The target was a thioredoxin family protein from Archaea, possibly a single domain of it, and the binder was an antibody Fv. All structures and binding effects here were computed, and none was measured experimentally.

Target sequence: MTKPKVTVFTMPQCPKCPAAKELVKQVGESLDIDIEEVDIKEDMVKGLQFGVASTPSVAVNEKLISRGEVPDREELIAQIKRAIG

Starting design: VH: DVQLQESGPSLVKPSQTLSLTCSVTGDSILVAALSWIRKFPGNRLEYMGYVDKDGDTFYNPSLKSRISITRDTSKNQYYLDLNSVTTEDTATYYCANGFSLYWGQGTLVTVSA VL: DIVLTQSPATLSVTPGNSVSLSCRASQSVYEALHWYQQKSHESPRLLIKFADTLLSGIPSRFSGSGSGTDFTLSINSVETEDFGMYFCQQIQDQPYTFGGGTKLEIK

Structure prediction before any mutation:
């Protein structure tokens, strides 16, 4: 069993990004995950490598599960559990 | 270091499907999402949509019933199909990576009877 | 769709002078605005990402400022190689949209 990494891609002053970060933080309180936040203004290359084209975007390991919106809580949990294996 | 190149016909008749290919060479990891953008006569640019490495797509609502963007990851190629074209679809077509950092050279497609 | 209005449509300048190009958004795009240069027979080239961040390899005479709805691209001491079209693009909301462009030409 491996510990999934959940990455939240943001940009400065993005209106939906605080909610996406909070949701991922809340899910991390109940599931054992590594959380990374990437500001695409600061690290555009990592955004490009994940295929990010909008923010917020959320990835579980290297798979984008939401694009330009806050992910659904239950779908995020399901994707994390799927990654555990 | 990545290169994008558009290819396909330069002339398409009205009501036909415009089909273009974007070929990616070099560091393809920088092209995990591929967008199509077109420039009309008169310098108006339009974002058409994208496909990403997981096969998820976005299409501009102005084109949604007519557009399809697909990929073949084994060939590092991406495709644009635009159905039922009219002369108003005459434009230079570009492919570009995420955040439009790298652009292809562009290919002019003329829609004419 | 978010409408970007660029002004002026054409800007004539003598090399060595400085200019400012305007891009105004119909609603806030925060910092999510890019500037591109497109010379004749070339593809667009990203100059400034996220309103104010200069891309590597772009001359320091280019700069960007603004946030929200009002954005400016400035060129300090225009050189002959700078003539061409300049476009802004918002990446806040899909579909992403472009401004109508400003043509920078020799006076």
């Amino acid at each position: 069993m491996t510990k999934p990494k959940v990455t939240v891609f943001t940009m400065p002053q993005c209106p939906k990004c605080p909610a996406a970060k909070e949701l991922v933080k809340q899910v991390g309180e109940s599931l054992d995950i590594d959380i990374e936040e990437v500001d695409i203004k600061e690290d555009m290359v990592k955004g490009l490598q994940f295929g990010v084209a909008s923010t917020p975007s959320v990835a579980v390991n290297e798979k984008l599960i939401s694009r330009g919106e806050v992910p659904d809580r239950e779908e995020l949990i399901a994707q994390i559990k799927r990654a555990i294996g | 270091d990545v290169q994008l190149q558009e290819s396909g016909p330069s002339l398409v008749k009205p009501s036909q499907t415009l089909s273009l290919t974007c070929s990616v060479t070099g560091d393809s990891i920088l092209v995990a999402a591929l967008s199509w953008i077109r420039k009309f006569p008169g310098n108006r640019l339009e974002y058409m949509g994208y496909v990403d490495k997981d096969g998820d797509t976005f299409y501009n609502p102005s084109l949604k019933s007519r557009i399809s963007i697909t990929r073949d990851t084994s060939k590092n190629q991406y495709y644009l199909d635009l159905n039922s074209v009219t002369t108003e679809d005459t434009a230079t077509y570009y492919c570009a990576n995420g955040f439009s950092l790298y652009w292809g050279q562009g290919t002019l497609v003329t829609v004419s009877a | 769709d978010i409408v970007l209005t660029q002004s002026p449509a054409t800007l004539s300048v003598t090399p060595g002078n400085s200019v400012s190009l305007s891009c105004r958004a119909s609603q806030s795009v925060y910092e999510a605005l890019h500037w591109y240069q497109q010379k004749s027979h070339e593809s667009p080239r990203l100059l400034i990402k996220f309103a104010d961040t200069l891309l590597s390899g772009i001359p320091s005479r280019f700069s960007g400022s603004g946030s929200g709805t009002d954005f400016t691209l400035s060129i300090n001491s225009v050189e002959t190689e700078d003539f061409g079209m300049y476009f802004c693009q918002q990446i806040q909301d899909q579909p992403y949209t472009f401004g109508g462009g400003t043509k920078l030409e020799i006076k």

Residues are numbered sequentially along the heavy chain (HC), light chain (LC) and target. HC Phe99 sat in a largely hydrophobic patch formed by target Ile40, Met44, Gly47, Leu48, Val52 and Ala53, while LC Phe50 lay against target Met11, Ile40 and Lys41. HC Asp52, Asp54 and Asp56 formed salt bridges with target Arg67, as LC Glu31 and Asp52 did with target Lys41.

Each round was compared with the parent, the best design so far, and mutations were carried forward only where stated.

## Round 1

With HC D52E and LC E31Q, predicted binding was weaker. HC Glu52 still paired with target Arg67, but HC Lys53 lost its contacts with target Phe50 and Glu62. LC Gln31 left target Pro12 and offered target Lys41 only a hydrogen bond in place of a salt bridge.

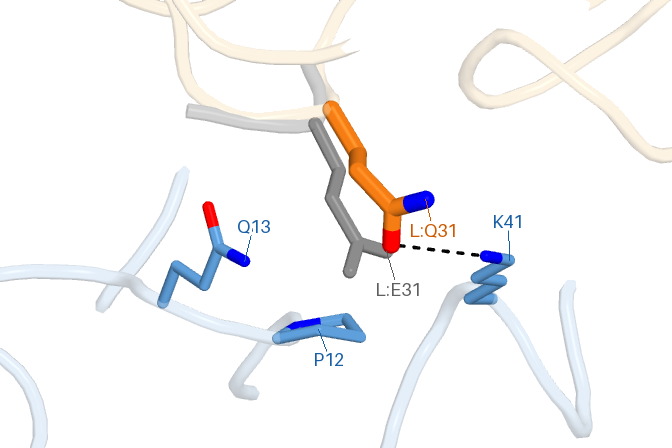
LC E31Q near target Pro12, Gln13 and Lys41, with the old side chain gray, the new one orange and target residues blue. Throughout, dashed lines are the polar contacts of just the one model drawn; the text follows the consensus of the predictions, so the two can differ.

## Round 2

HC F99L with LC A32V was computed to be highly unfavorable. The complex could not be modelled reliably. Leucine may have underfilled the aromatic ring's hydrophobic patch, or valine may have crowded target Met11, which LC Ala32 had touched.

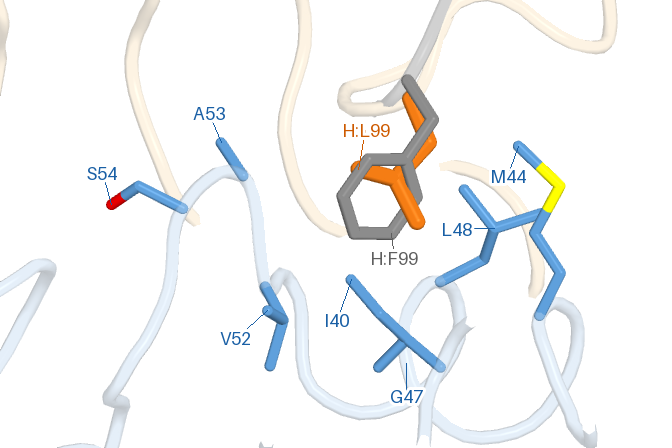
HC F99L among target Ile40, Met44, Leu48, Val52 and Ala53.

## Round 3

HC Y50I and LC F50L weakened the modelled interaction. HC Ile50 only grazed target Ala53, where tyrosine had rested. LC Leu50 kept the phenylalanine's partners, and LC Glu31 shifted from target Pro12 to Gln13. Either lost ring could have mattered.

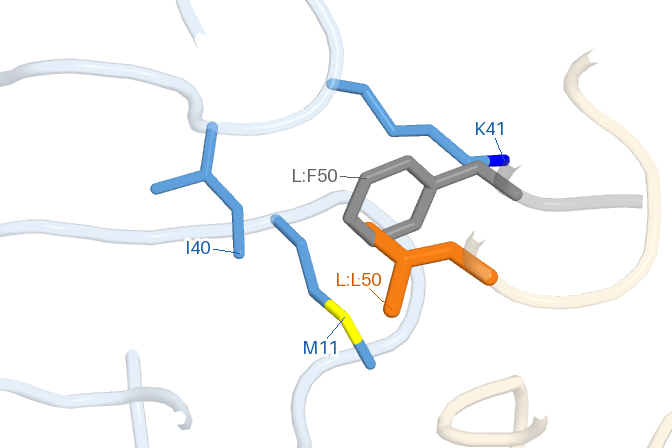
LC F50L beside target Met11, Ile40 and Lys41.

## Round 4

The design carrying HC L30P and LC F50G was expected to be a much weaker binder. Its placement was uncertain. Glycine removed the ring covering target Met11, Ile40 and Lys41, while proline, at a position with little target contact, may have distorted CDR-H1.

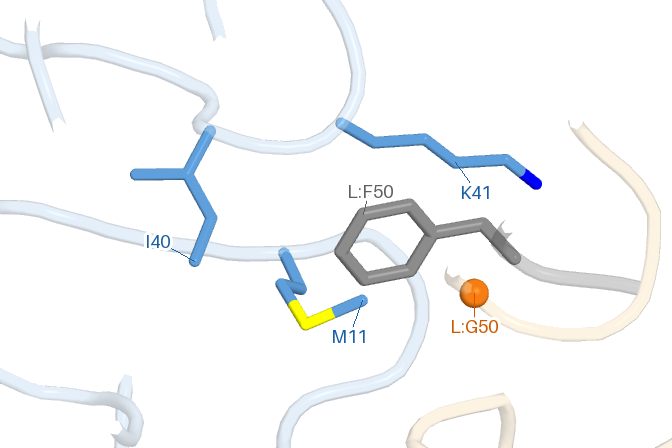
LC F50G with target Met11, Ile40 and Lys41.

## Round 5

HC D52E alone made predicted binding much weaker. The salt bridge to target Arg67 survived, but HC Tyr50, Lys53 and Asp56 lost packing against target Ala53, Phe50 and Arg67, respectively. The extra methylene probably disturbed the fit of CDR-H2.

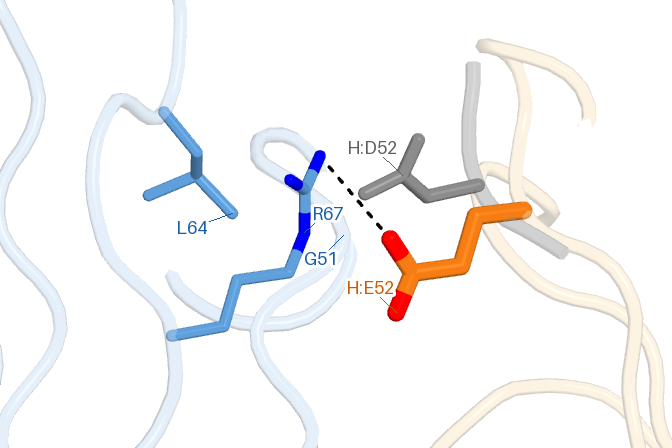
HC D52E near target Gly51, Leu64 and Arg67.

## Round 6

LC Y30L with LC K49Y was less likely to bind, by the model. LC Leu30 still met target Gln13 and Pro15, and LC Tyr49 kept target Met44 while adding Lys41. These contacts did not explain the decline.

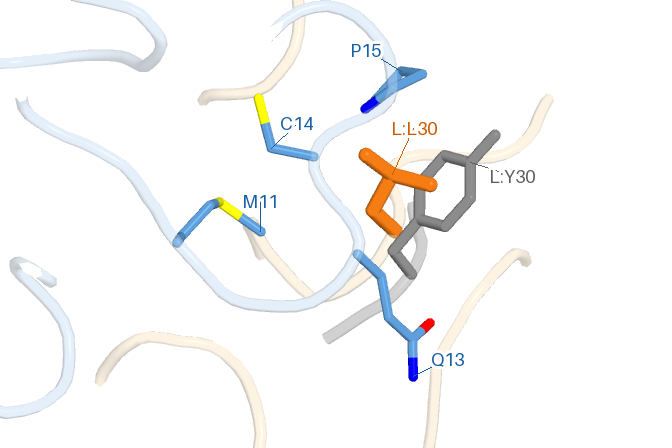
LC Y30L beside target Met11, Gln13, Cys14 and Pro15.

## Round 7

The combination of HC D54L and LC Y30F was computed to be unfavorable. HC Leu54 traded a salt bridge with target Arg67 for nonpolar contact with target Leu64. LC Phe30, lacking the hydroxyl, kept target Gln13 but lost Pro15. Both losses may have contributed.

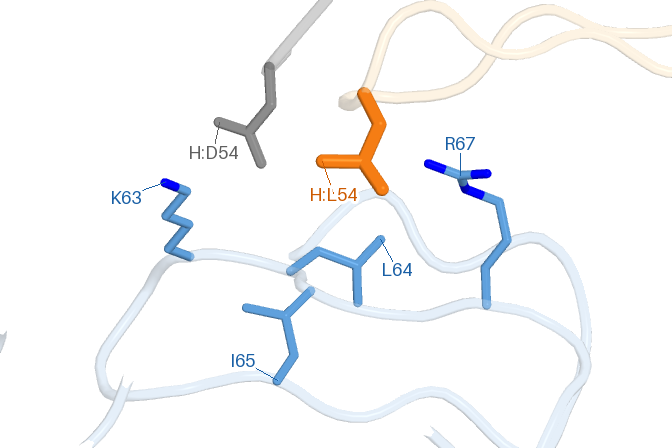
HC D54L near target Lys63, Leu64, Ile65 and Arg67.

## Round 8

After HC I29Y and HC D52K, the modelled interaction became far weaker. No dependable binding arrangement emerged. Lysine put a positive charge where aspartate had paired with target Arg67, suggesting repulsion, although the bulkier tyrosine near target Gln49 could also have interfered.

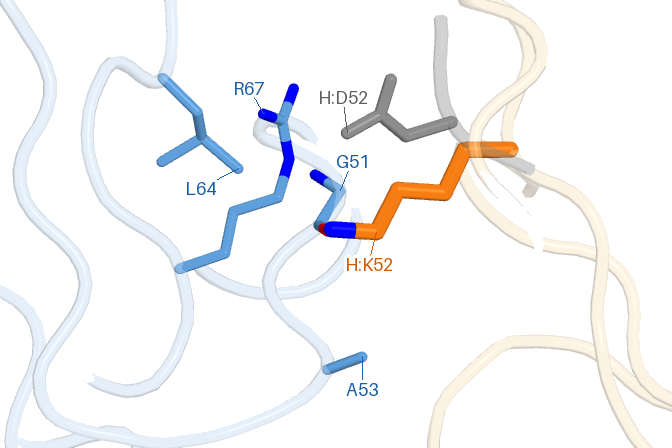
HC D52K with target Gly51, Ala53, Leu64 and Arg67.

## Round 9

HC Y50N and LC Y30L gave much weaker predicted binding. The small, polar HC Asn50 made no lasting target contact, and HC Asp56 lost its packing against target Arg67. LC Leu30 again retained its partners, hinting that the missing ring over target Ala53 was costly.

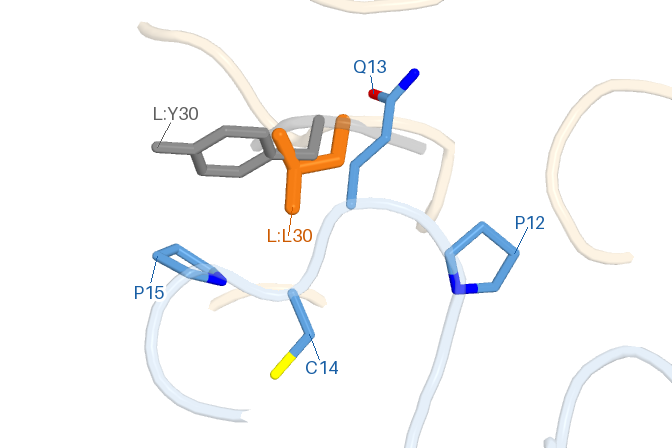
LC Y30L near target Pro12, Gln13, Cys14 and Pro15.

## Round 10

HC A32T with LC T53E was expected to bind far more weakly. Yet HC Thr32 added hydrogen bonds to the backbone of target Leu48, Gln49 and Gly51, and LC Glu53 turned a glancing contact with target Lys41 into a salt bridge. The contacts left this unexplained, though burying polar groups can cost more than their bonds repay.

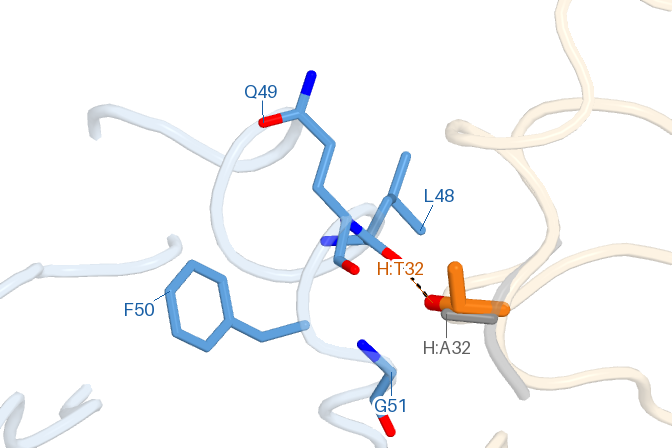
HC A32T beside target Leu48, Gln49, Phe50 and Gly51.

## Round 11

LC L55M left predicted binding essentially unchanged. Neither leucine nor methionine at this CDR-L2 position made sustained contact with the target.

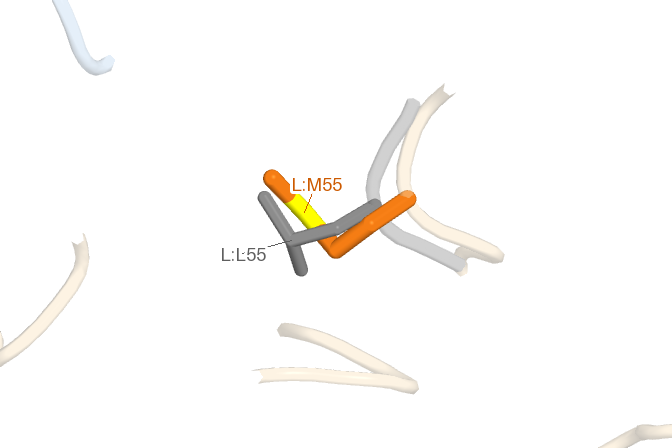
LC L55M, with no target residue close enough to be drawn.

## Round 12

LC Q94L was computed to be favorable and was carried forward. The CDR-L3 glutamine had made no stable contact, and leucine only brushed target Ser54. A less polar side chain may have suited the interface edge, but so light a contact explained little.

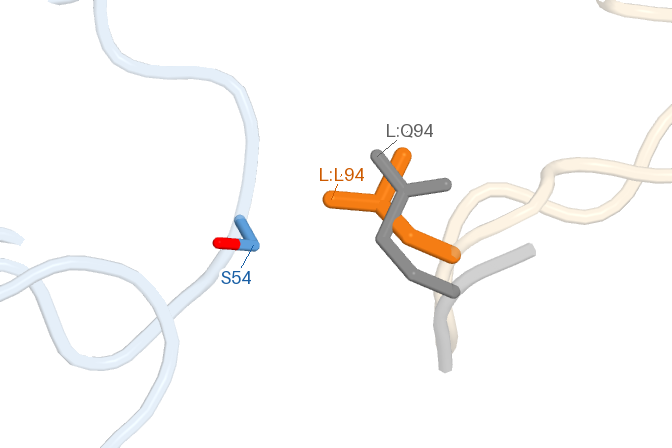
LC Q94L near target Ser54.

## Round 13

With HC D56R and HC L101I, the design was much less likely to bind, by the model. HC Arg56 replaced a salt bridge with a like charge beside target Arg67, probably causing repulsion. HC Ile101 kept target Met44 and reached Leu48, but HC Phe99 lost target Leu48 and HC Ala32 lost target Gln49.

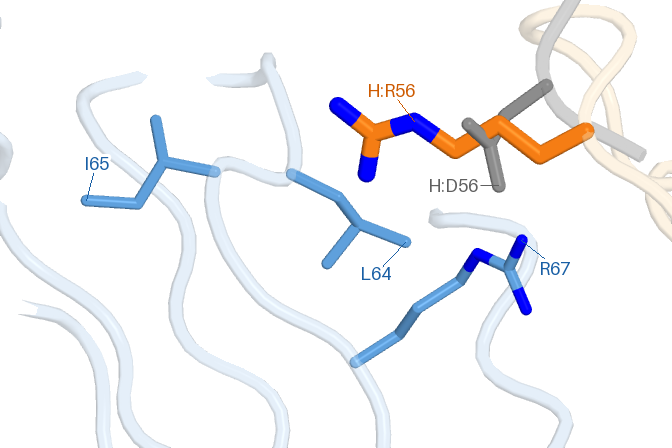
HC D56R with target Leu64, Ile65 and Arg67.

## Round 14

HC A32W and LC Y30Q sharply weakened predicted binding. The model could not place the binder with confidence. Tryptophan may have been too large for alanine's space against target Gln49, while glutamine removed the ring beside target Gln13 and Pro15.

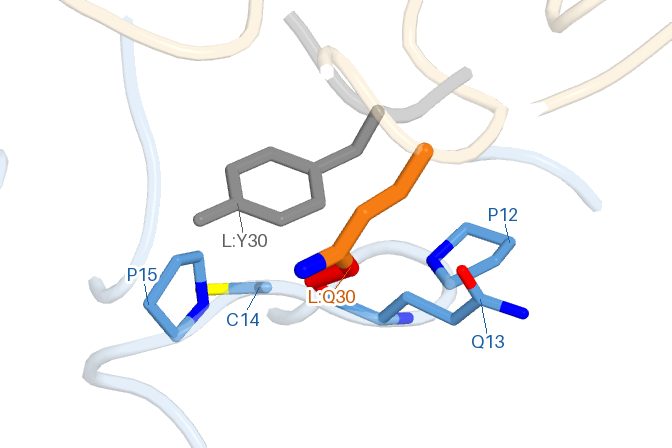
LC Y30Q near target Pro12, Gln13, Cys14 and Pro15.

## Round 15

HC A32G with HC A33L strengthened the modelled interaction, and this design became the parent. HC Gly32 exchanged contact with target Gln49 for a backbone-to-backbone hydrogen bond with target Leu48. HC Leu33 kept target Gly51 and extended to Ala53. A closer CDR-H1 fit apparently outweighed the loss of HC Asp54's salt bridge and HC Asp56's packing at target Arg67.

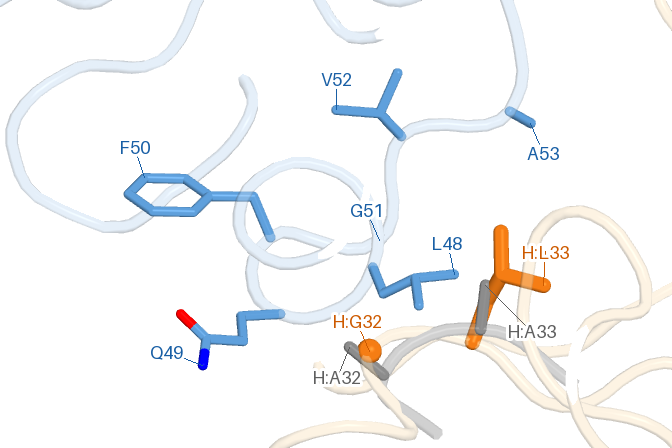
HC A32G and A33L along target Leu48 through Ala53.

## Round 16

HC L33F was expected to yield a weaker binder. The ring met target Val52 and Ala53 but left Gly51. HC Gly32 lost its backbone hydrogen bond and LC Ala32 lost target Met11. Although the Arg67 contacts returned, phenylalanine seemed too bulky to preserve the close fit.

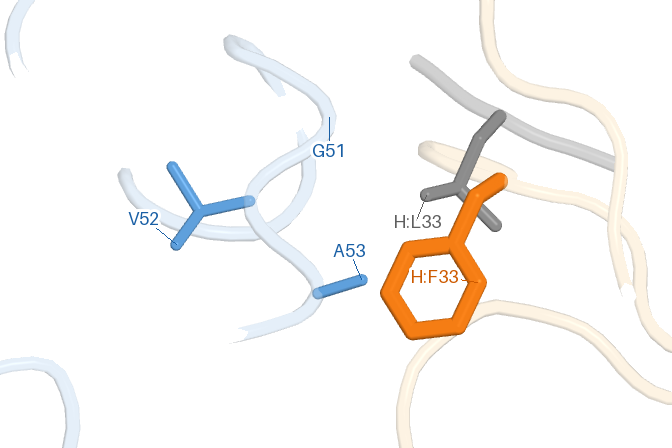
HC L33F beside target Gly51, Val52 and Ala53.

## Round 17

With HC I29S and LC L55M, predicted binding was stronger, and both were kept. HC Ser29 only skimmed target Leu48 and Gln49, whereas isoleucine had rested against Gln49. LC Met55 now reached target Met44. HC Asp54 and Asp56 regained their contacts with target Arg67, and LC Lys49 bonded to the backbone of target Lys41, though LC Ala32 lost target Met11. Since L55M had been neutral on an earlier parent, the smaller serine may have let the binder settle differently, but it was not tested alone.

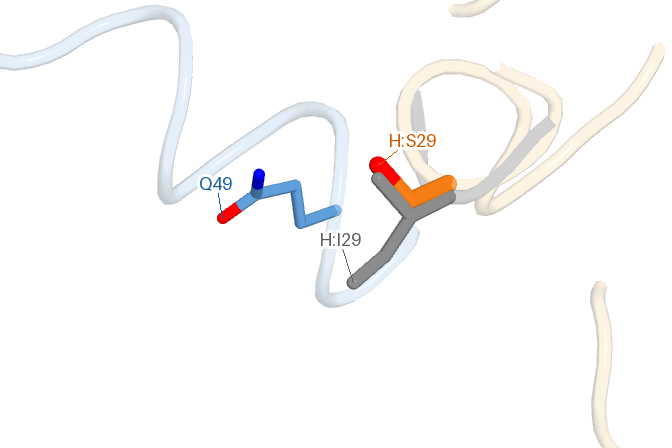
HC I29S near target Gln49.

## Round 18

HC L101M made no appreciable difference to predicted binding. Methionine kept target Met44 and added Leu48, while HC Phe99 lost that same leucine, suggesting a simple exchange of hydrophobic contact.

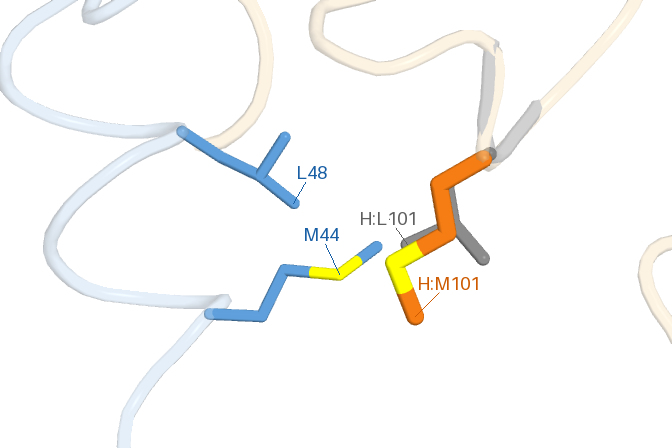
HC L101M with target Met44 and Leu48.

## The final design

The best design came from round 17, carrying HC I29S, A32G and A33L with LC L55M and Q94L. Its interface was modelled with confidence, and it was expected to bind far more strongly than the start.

Final design: VH: DVQLQESGPSLVKPSQTLSLTCSVTGDSSLVGLLSWIRKFPGNRLEYMGYVDKDGDTFYNPSLKSRISITRDTSKNQYYLDLNSVTTEDTATYYCANGFSLYWGQGTLVTVSA VL: DIVLTQSPATLSVTPGNSVSLSCRASQSVYEALHWYQQKSHESPRLLIKFADTLMSGIPSRFSGSGSGTDFTLSINSVETEDFGMYFCQQIQDLPYTFGGGTKLEIK

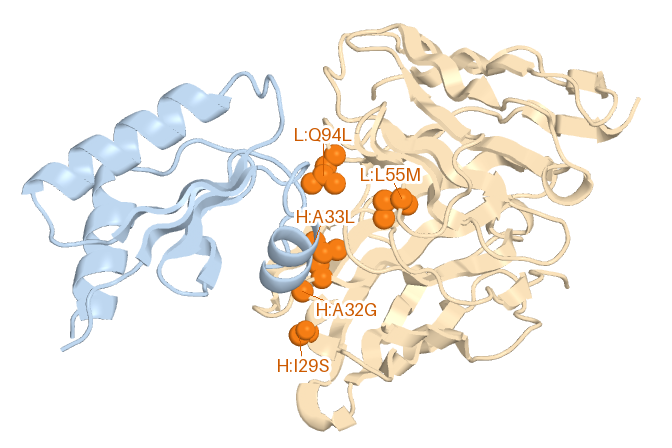
The whole final complex, with the target pale blue, the binder pale orange and side chains that differ from the start as orange spheres.

## What the predictions favor

The predictions favored aromatic side chains over the target's nonpolar surface: HC Phe99 in the patch around Met44 and Leu48, HC Tyr50 over Ala53, LC Phe50 at Met11 and Ile40, and LC Tyr30 by Pro15. Replacing these always accompanied weaker predicted binding, though always alongside another mutation. HC 101 accepted leucine or methionine beside target Met44.

Target Arg67 was best served by HC Asp52, Asp54 and Asp56, with even glutamate unfavorable at HC 52. Target Lys41 was paired with LC Glu31 and Asp52, but a further acid at LC 53 came in a poorer design.

Along target Leu48 to Ala53, the model preferred small residues at HC 29 and 32, with leucine at HC 33. At the edges, it favored leucine at LC 94 and, in combination, methionine at LC 55. The predictions argued against positive charge near target Arg67, large rings in this stretch of CDR-H1, and treating extra contacts as proof of a better fit.